This site asks a binder to cover greasy side chains while accommodating the acids around them. It belongs to a Halobacterial output domain-containing protein from Salinarchaeum, and combines a helix, strands and acidic loops. The binder is a 113-residue nanobody, numbered sequentially along its chain.

Target: MGDNGATPASVRVVRSLADAQGMDPSELTFRLGDVIDTDALDAMAAHDGNGWELSFEVEDHEVRVVPGEPIVVDGTEYH

Starting design: QVQLQESGGGLVQPGGSLRLSCAASGTTSSDDARGWYRQAPGKERELVASILSPNVLAYAESVEGRFTISRDNVKNTLYLQMNSLKPEDTAMYYCRDIKSDSWGQGTQVTVSS

Co-folded model of the target and the binder:
């Protein structure tokens, strides 16, 4: 349920990676926090406005995060 | 508790370069996510570049290809190499420890023809 009015960027990344692989998030075998500081990502996405982007790789997938835009996995937007 | 001190700002012509430094002291870790932010007169503070992990970097679209963030873990110092500077880069530049929300006092960069 939308308890705070906005989904953290790290949560959206995990959902997008699961969707890209046709899985539920609970079926993923990696932890995003092993690749990136998810607390810092969430803080930046919540408070540092628009106009920046980052990209990183996890388990052979390229992830791109742009605030205010859908998460992109391997060039495909996920909502 | 982390203390941050910026240096390296100054007056430079368009097209010029500067390197900013941010020395960190106190309780620090090589895994601390850190970034550079800037605030121009009459504008809100904005992210310029950050390091979320050694291989995960973020940049403002306005500085991509011109600015490079890096870190020296031995000296516990964050750097911002600024090339091809433009008048719109004029601002007070701040170093931040993202998770603790600790800020330095800032260093002024002025790009003027």
């Amino acid at each position: 349920m939308g308890d705070n009015g906005a989904t953290p960027a790290s949560v959206r990344v995990v959902r997008s990676l699961a969707d890209a692989q046709g899985m539920d998030p609970s079926e993923l075998t990696f932890r995003l926090g092993d690749v990136i500081d998810t607390d810092a990502l969430d803080a930046m996405a919540a408070h540092d406005g628009n106009g920046w982007e980052l990209s990183f790789e996890v388990e052979d997938h390229e992830v791109r995060v742009v605030p205010g835009e859908p998460i992109v996995v391997d060039g495909t937007e996920y909502h | 508790q982390v203390q941050l001190q910026e240096s390296g700002g100054g007056l430079v012509q368009p097209g010029g370069s500067l390197r900013l430094s941010c020395a960190a002291s106190g309780t620090t870790s090589s895994d601390d996510a850190r970034g550079w932010y800037r605030q121009a007169p009459g504008k809100e503070r904005e992210l310029v570049a950050s390091i979320l992990s050694p291989n995960v970097l973020a940049y403002a679209e306005s500085v991509e290809g011109r600015f490079t963030i890096s870190r020296d873990n031995v000296k516990n110092t964050l750097y911002l190499q600024m090339n091809s500077l433009k008048p719109e880069d004029t601002a007070m530049y701040y170093c931040r420890d993202i998770k603790s929300d600790s800020w330095g006092q800032g260093t002024q960069v002025t790009v003027s023809s």

Nothing here is measured in a lab: all structures and outcomes come from computational prediction.

## Candidate 1: L52->F

With L52->F in the binder's CDR2, predicted binding is stronger. Leucine touches the target's helix at A40, L41 and M44; phenylalanine keeps these and also reaches I36 and L54, probably filling the hydrophobic patch more completely. Meanwhile, binder S53 loses a hydrogen bond, and binder K99 switches its salt bridge from target D37 to D39. The mutation is carried forward.

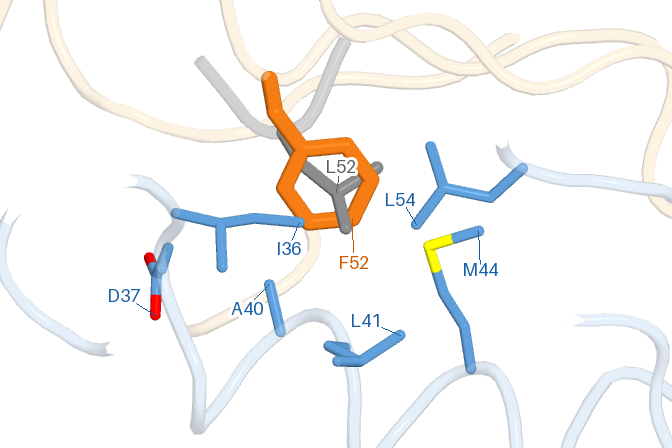
L52->F, old side chain gray and new orange, with target I36, D37, A40, L41, M44 and L54 in blue. Throughout, dashed lines are the polar contacts of just the one model drawn; a bond that most other predictions lack is treated as absent in the text.

## Candidate 2: A33->P

A33->P in CDR1 is predicted to be advantageous. Alanine only grazes target D37 and A40, whereas proline rests against both. Its compact ring may add contact while stiffening the loop. Binder A58 also gains contact with target W52, and binder K99 loses its bridge to D39. Proline joins the best design so far.

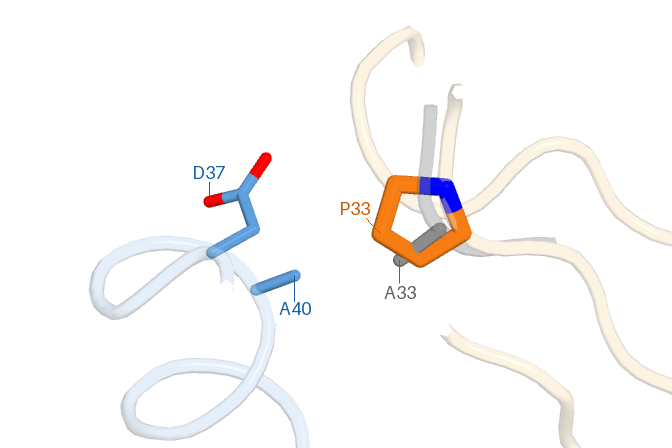
A33->P beside target D37 and A40.

## Candidate 3: L57->F

L57->F in CDR2 ranks far lower and is dropped. Leucine's backbone hydrogen bond to target S55 disappears, leaving phenylalanine skimming the strand, and binder F52 loses contact with target D37. The ring may be awkward here, but the contacts do not explain so large a fall.

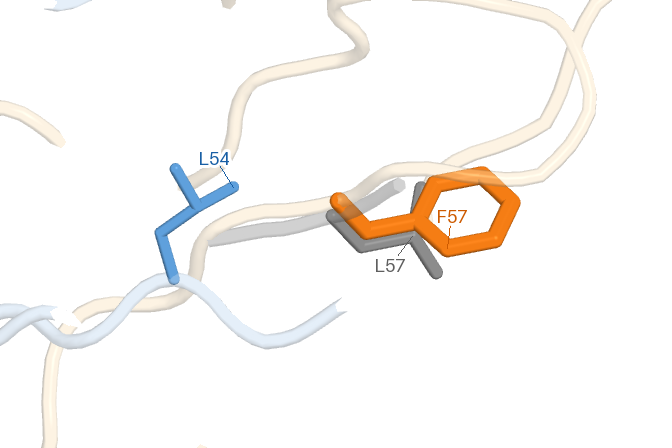
L57->F near target L54.

## Candidate 4: Y59->H

Predicted binding is essentially unchanged by Y59->H in CDR2. Both residues form a backbone hydrogen bond with target E53, an interaction that needs no particular side chain. Histidine also leans against E53, without evident benefit, so tyrosine stays.

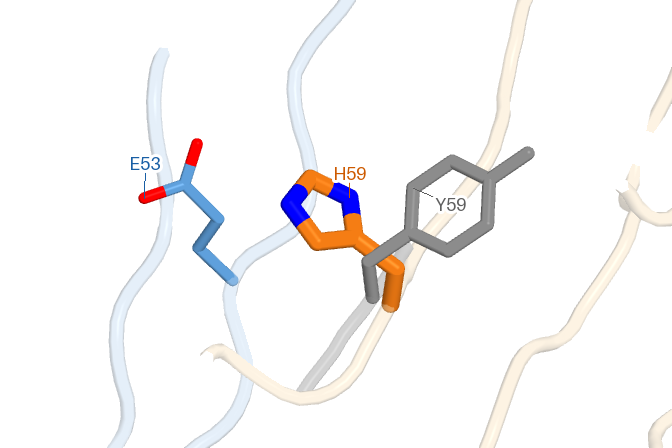
Y59->H beside target E53.

## Candidate 5: R96->S

R96->S in CDR3 makes a poorer predicted binder. Arginine forms a salt bridge with target D48, while short, neutral serine holds no steady contact. Removing positive charge near that acid is the likely cost, despite new contacts from binder K99 to target D37 and A40. Arginine is retained.

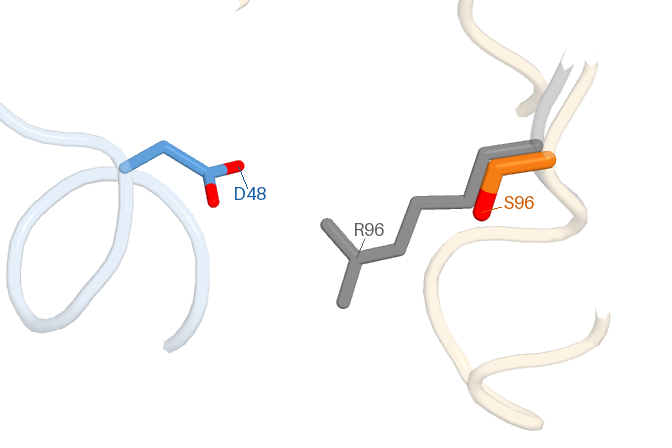
R96->S near target D48.

## Candidate 6: Y59->R

Y59->R is predicted to be tolerated, with no real gain. The backbone bond to target E53 persists, but arginine forms no salt bridge with that acid. This CDR2 position seems to work through its main chain, and tyrosine again stays.

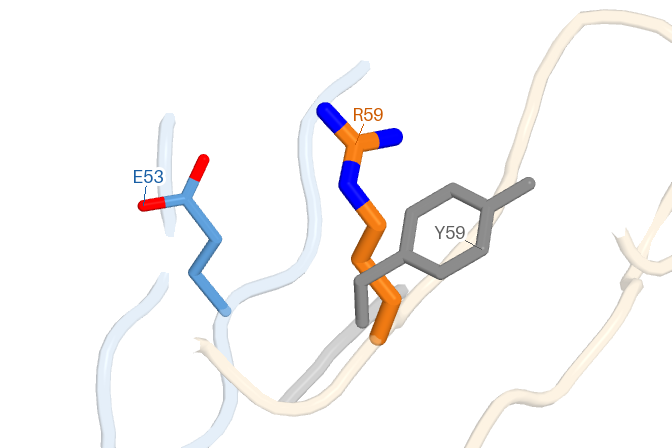
Y59->R beside target E53.

## Candidate 7: I98->E

For I98->E in CDR3, predicted binding is greatly reduced. Isoleucine lies against target A40 and M44; with glutamate, the complex cannot be modelled confidently. A negative charge probably suits neither this nonpolar patch nor its acidic surroundings. The mutation is discarded.

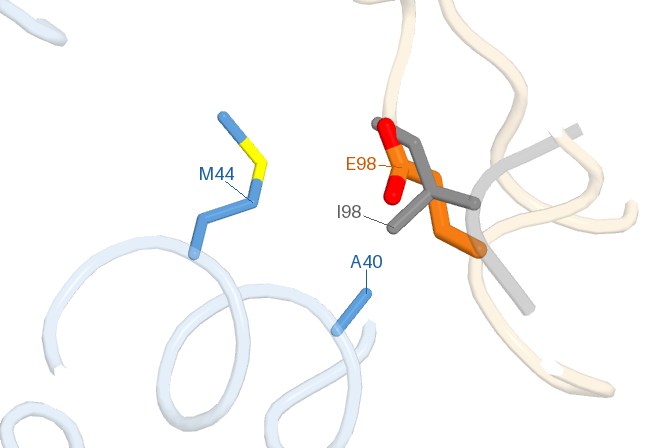
I98->E with target A40 and M44.

## Candidate 8: V56->L

V56->L in CDR2 is predicted to be severely damaging. Valine nestles against target I36 and F56, but the leucine version finds no reliable placement. Both are hydrophobic, which suggests that the longer side chain runs out of room. Valine stays.

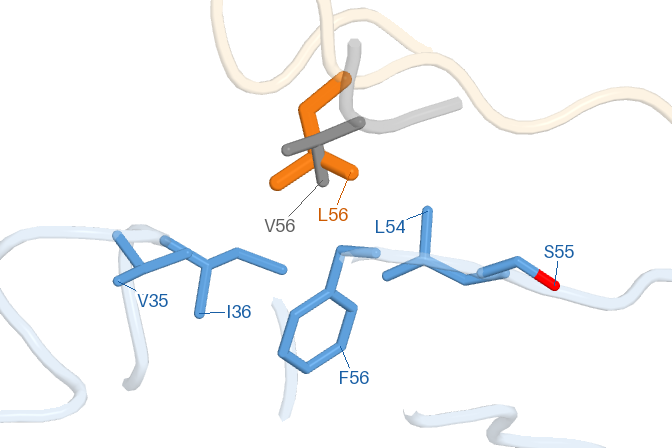
V56->L with target V35, I36, L54, S55 and F56.

## Candidate 9: L57->K

L57->K ranks about level with the best design so far and is not adopted. Like phenylalanine, lysine loses the backbone bond to target S55 and only brushes the strand. That loss alone therefore cannot explain phenylalanine's result; a flexible chain may simply be easier to accommodate.

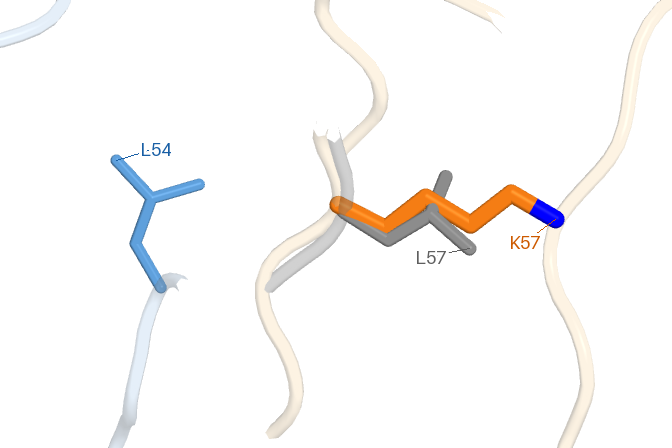
L57->K near target L54.

## Candidate 10: N55->D

With N55->D in CDR2, predicted binding holds steady. Either side chain makes only glancing contact with target S55 and F56, so the added charge probably sits too far out to matter. Asparagine is kept.

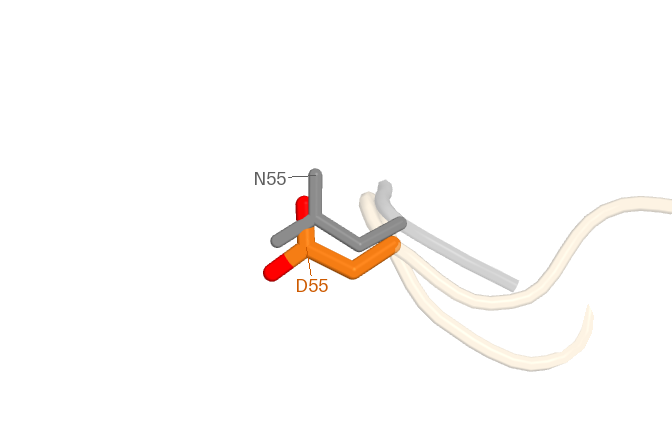
N55->D, with no target residue close enough to be drawn.

## Candidate 11: R96->F

Predicted binding is much weaker with R96->F. The salt bridge to target D48 goes, and phenylalanine scarcely reaches target W52. The nanobody shifts: its S50, F52 and I98 meet target W52, while its framework Y37 loses its hydrogen bond to D48. Trading charge for an aromatic ring appears to unseat this side of the interface, and the mutation is rejected.

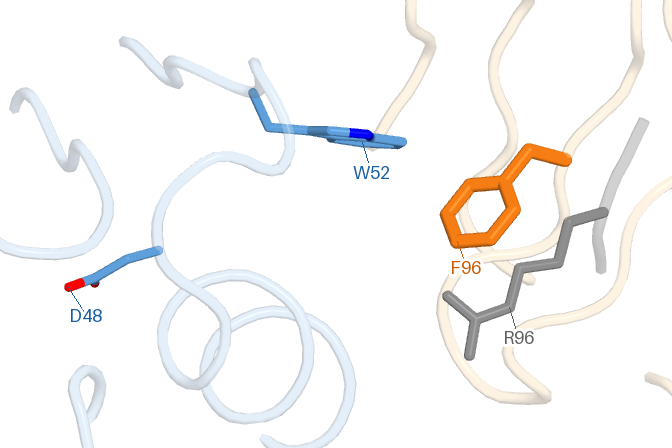
R96->F with target D48 and W52.

## Candidate 12: P33->Y

P33->Y in CDR1 yields a far poorer predicted binder. Proline's contacts with target D37 and A40 give way to an uncertain binding arrangement. Since alanine and proline both fit, tyrosine is plausibly too bulky. Proline remains.

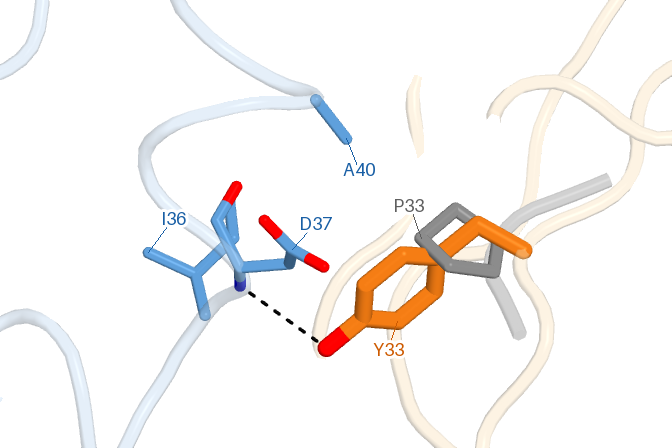
P33->Y with target I36, D37 and A40.

## Candidate 13: K99->Y

K99->Y in CDR3 ranks much lower and is set aside. Lysine by now only grazes target D37, yet with tyrosine no dependable complex emerges. So light a contact does not explain the result, though lost charge attraction or added bulk could contribute.

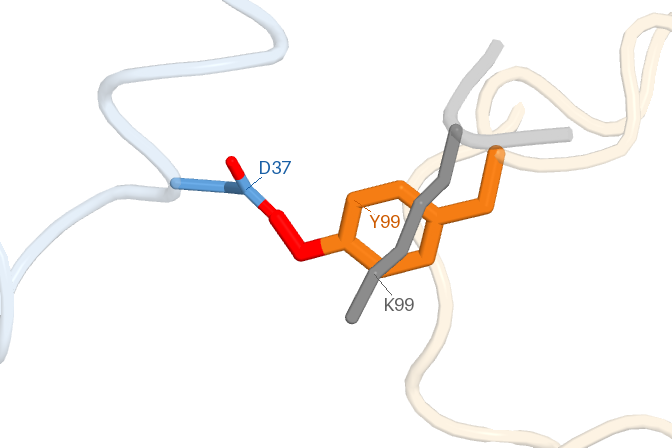
K99->Y near target D37.

## Candidate 14: A58->P

Predicted binding is sharply reduced by A58->P in CDR2. Alanine tucks against target W52 and L54, between two binder residues whose backbones bond to the target's strand. The proline version has no trustworthy docking position, perhaps because its ring distorts that pairing. Alanine is retained.

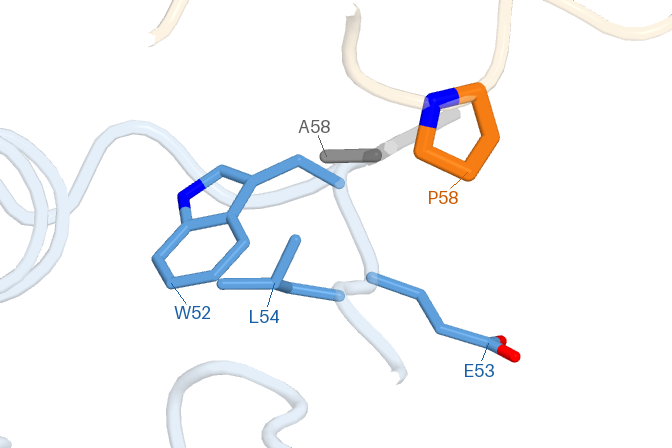
A58->P with target W52, E53 and L54.

## Candidate 15: V56->A

V56->A gives a better predicted binder and is carried forward. Alanine gives up valine's contact with target I36 but still touches target F56. Fewer contacts do not themselves explain a gain. Together with the leucine result, however, this suggests a cramped spot where a smaller side chain lets CDR2 settle.

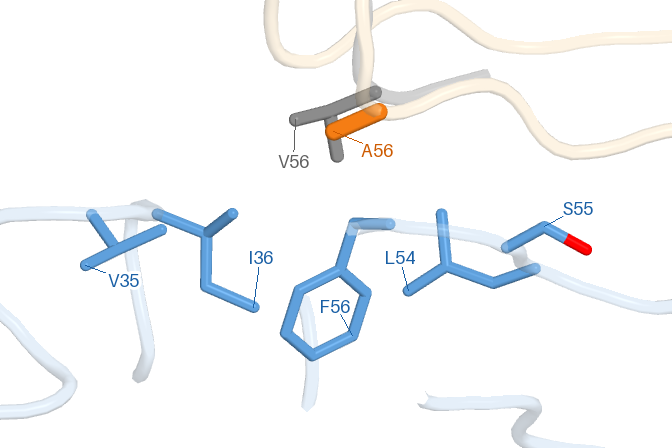
V56->A with target V35, I36, L54, S55 and F56.

## Candidate 16: R96->K

R96->K leaves predicted binding about the same, and arginine stays. Lysine makes only faint contact with target D48 in place of the salt bridge. Given the losses with serine and phenylalanine, nearby positive charge seems to matter more than the bridge itself.

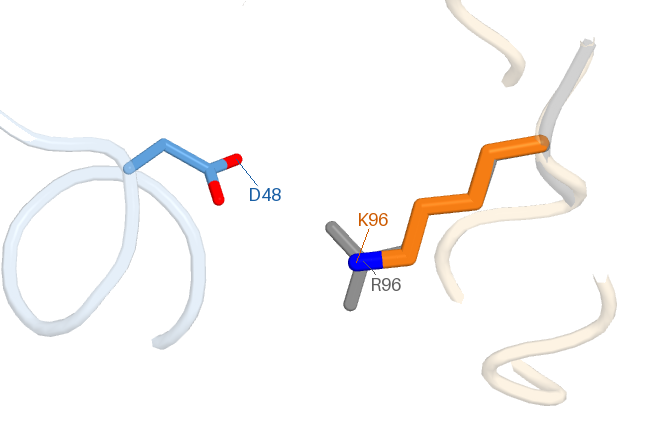
R96->K near target D48.

## The resulting design

The best design overall combines L52->F, A33->P and V56->A. It ranks far higher than the start, and its predicted interface is confident.

Final design: QVQLQESGGGLVQPGGSLRLSCAASGTTSSDDPRGWYRQAPGKERELVASIFSPNALAYAESVEGRFTISRDNVKNTLYLQMNSLKPEDTAMYYCRDIKSDSWGQGTQVTVSS

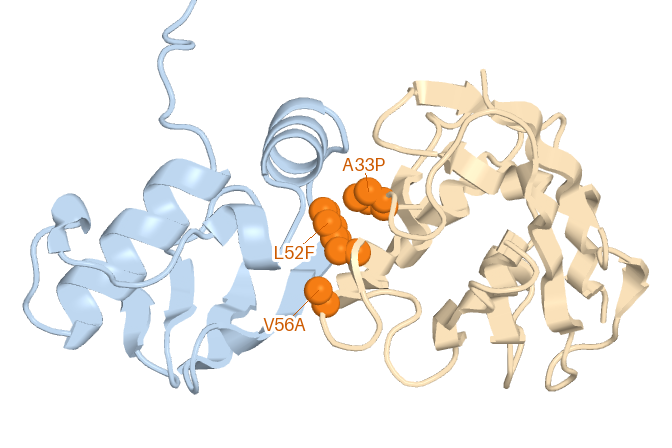
The final complex, target pale blue and binder pale orange, with side chains that differ from the start as orange spheres.

## What this target wants

The predictions favor a hydrophobic center matched in size to the target's surface. Binder F52 spreads over target I36, A40, L41, M44 and L54, flanked by nonpolar I98 against the helix and compact P33 against target D37 and A40.

Along the target's strand, they favor alanine at binder positions 56 and 58, with backbone hydrogen bonds from binder L57, Y59 and E61. Target D48 is best met by arginine or lysine at binder 96, alongside the hydrogen bond from binder Y37. Binder positions 55 and 59 accept the substitutions tried.

In the binder, the predictions argue against aromatic replacements at 33, 57, 96 and 99, a longer side chain at 56, proline at 58, an acid at 98, and loss of positive charge at 96.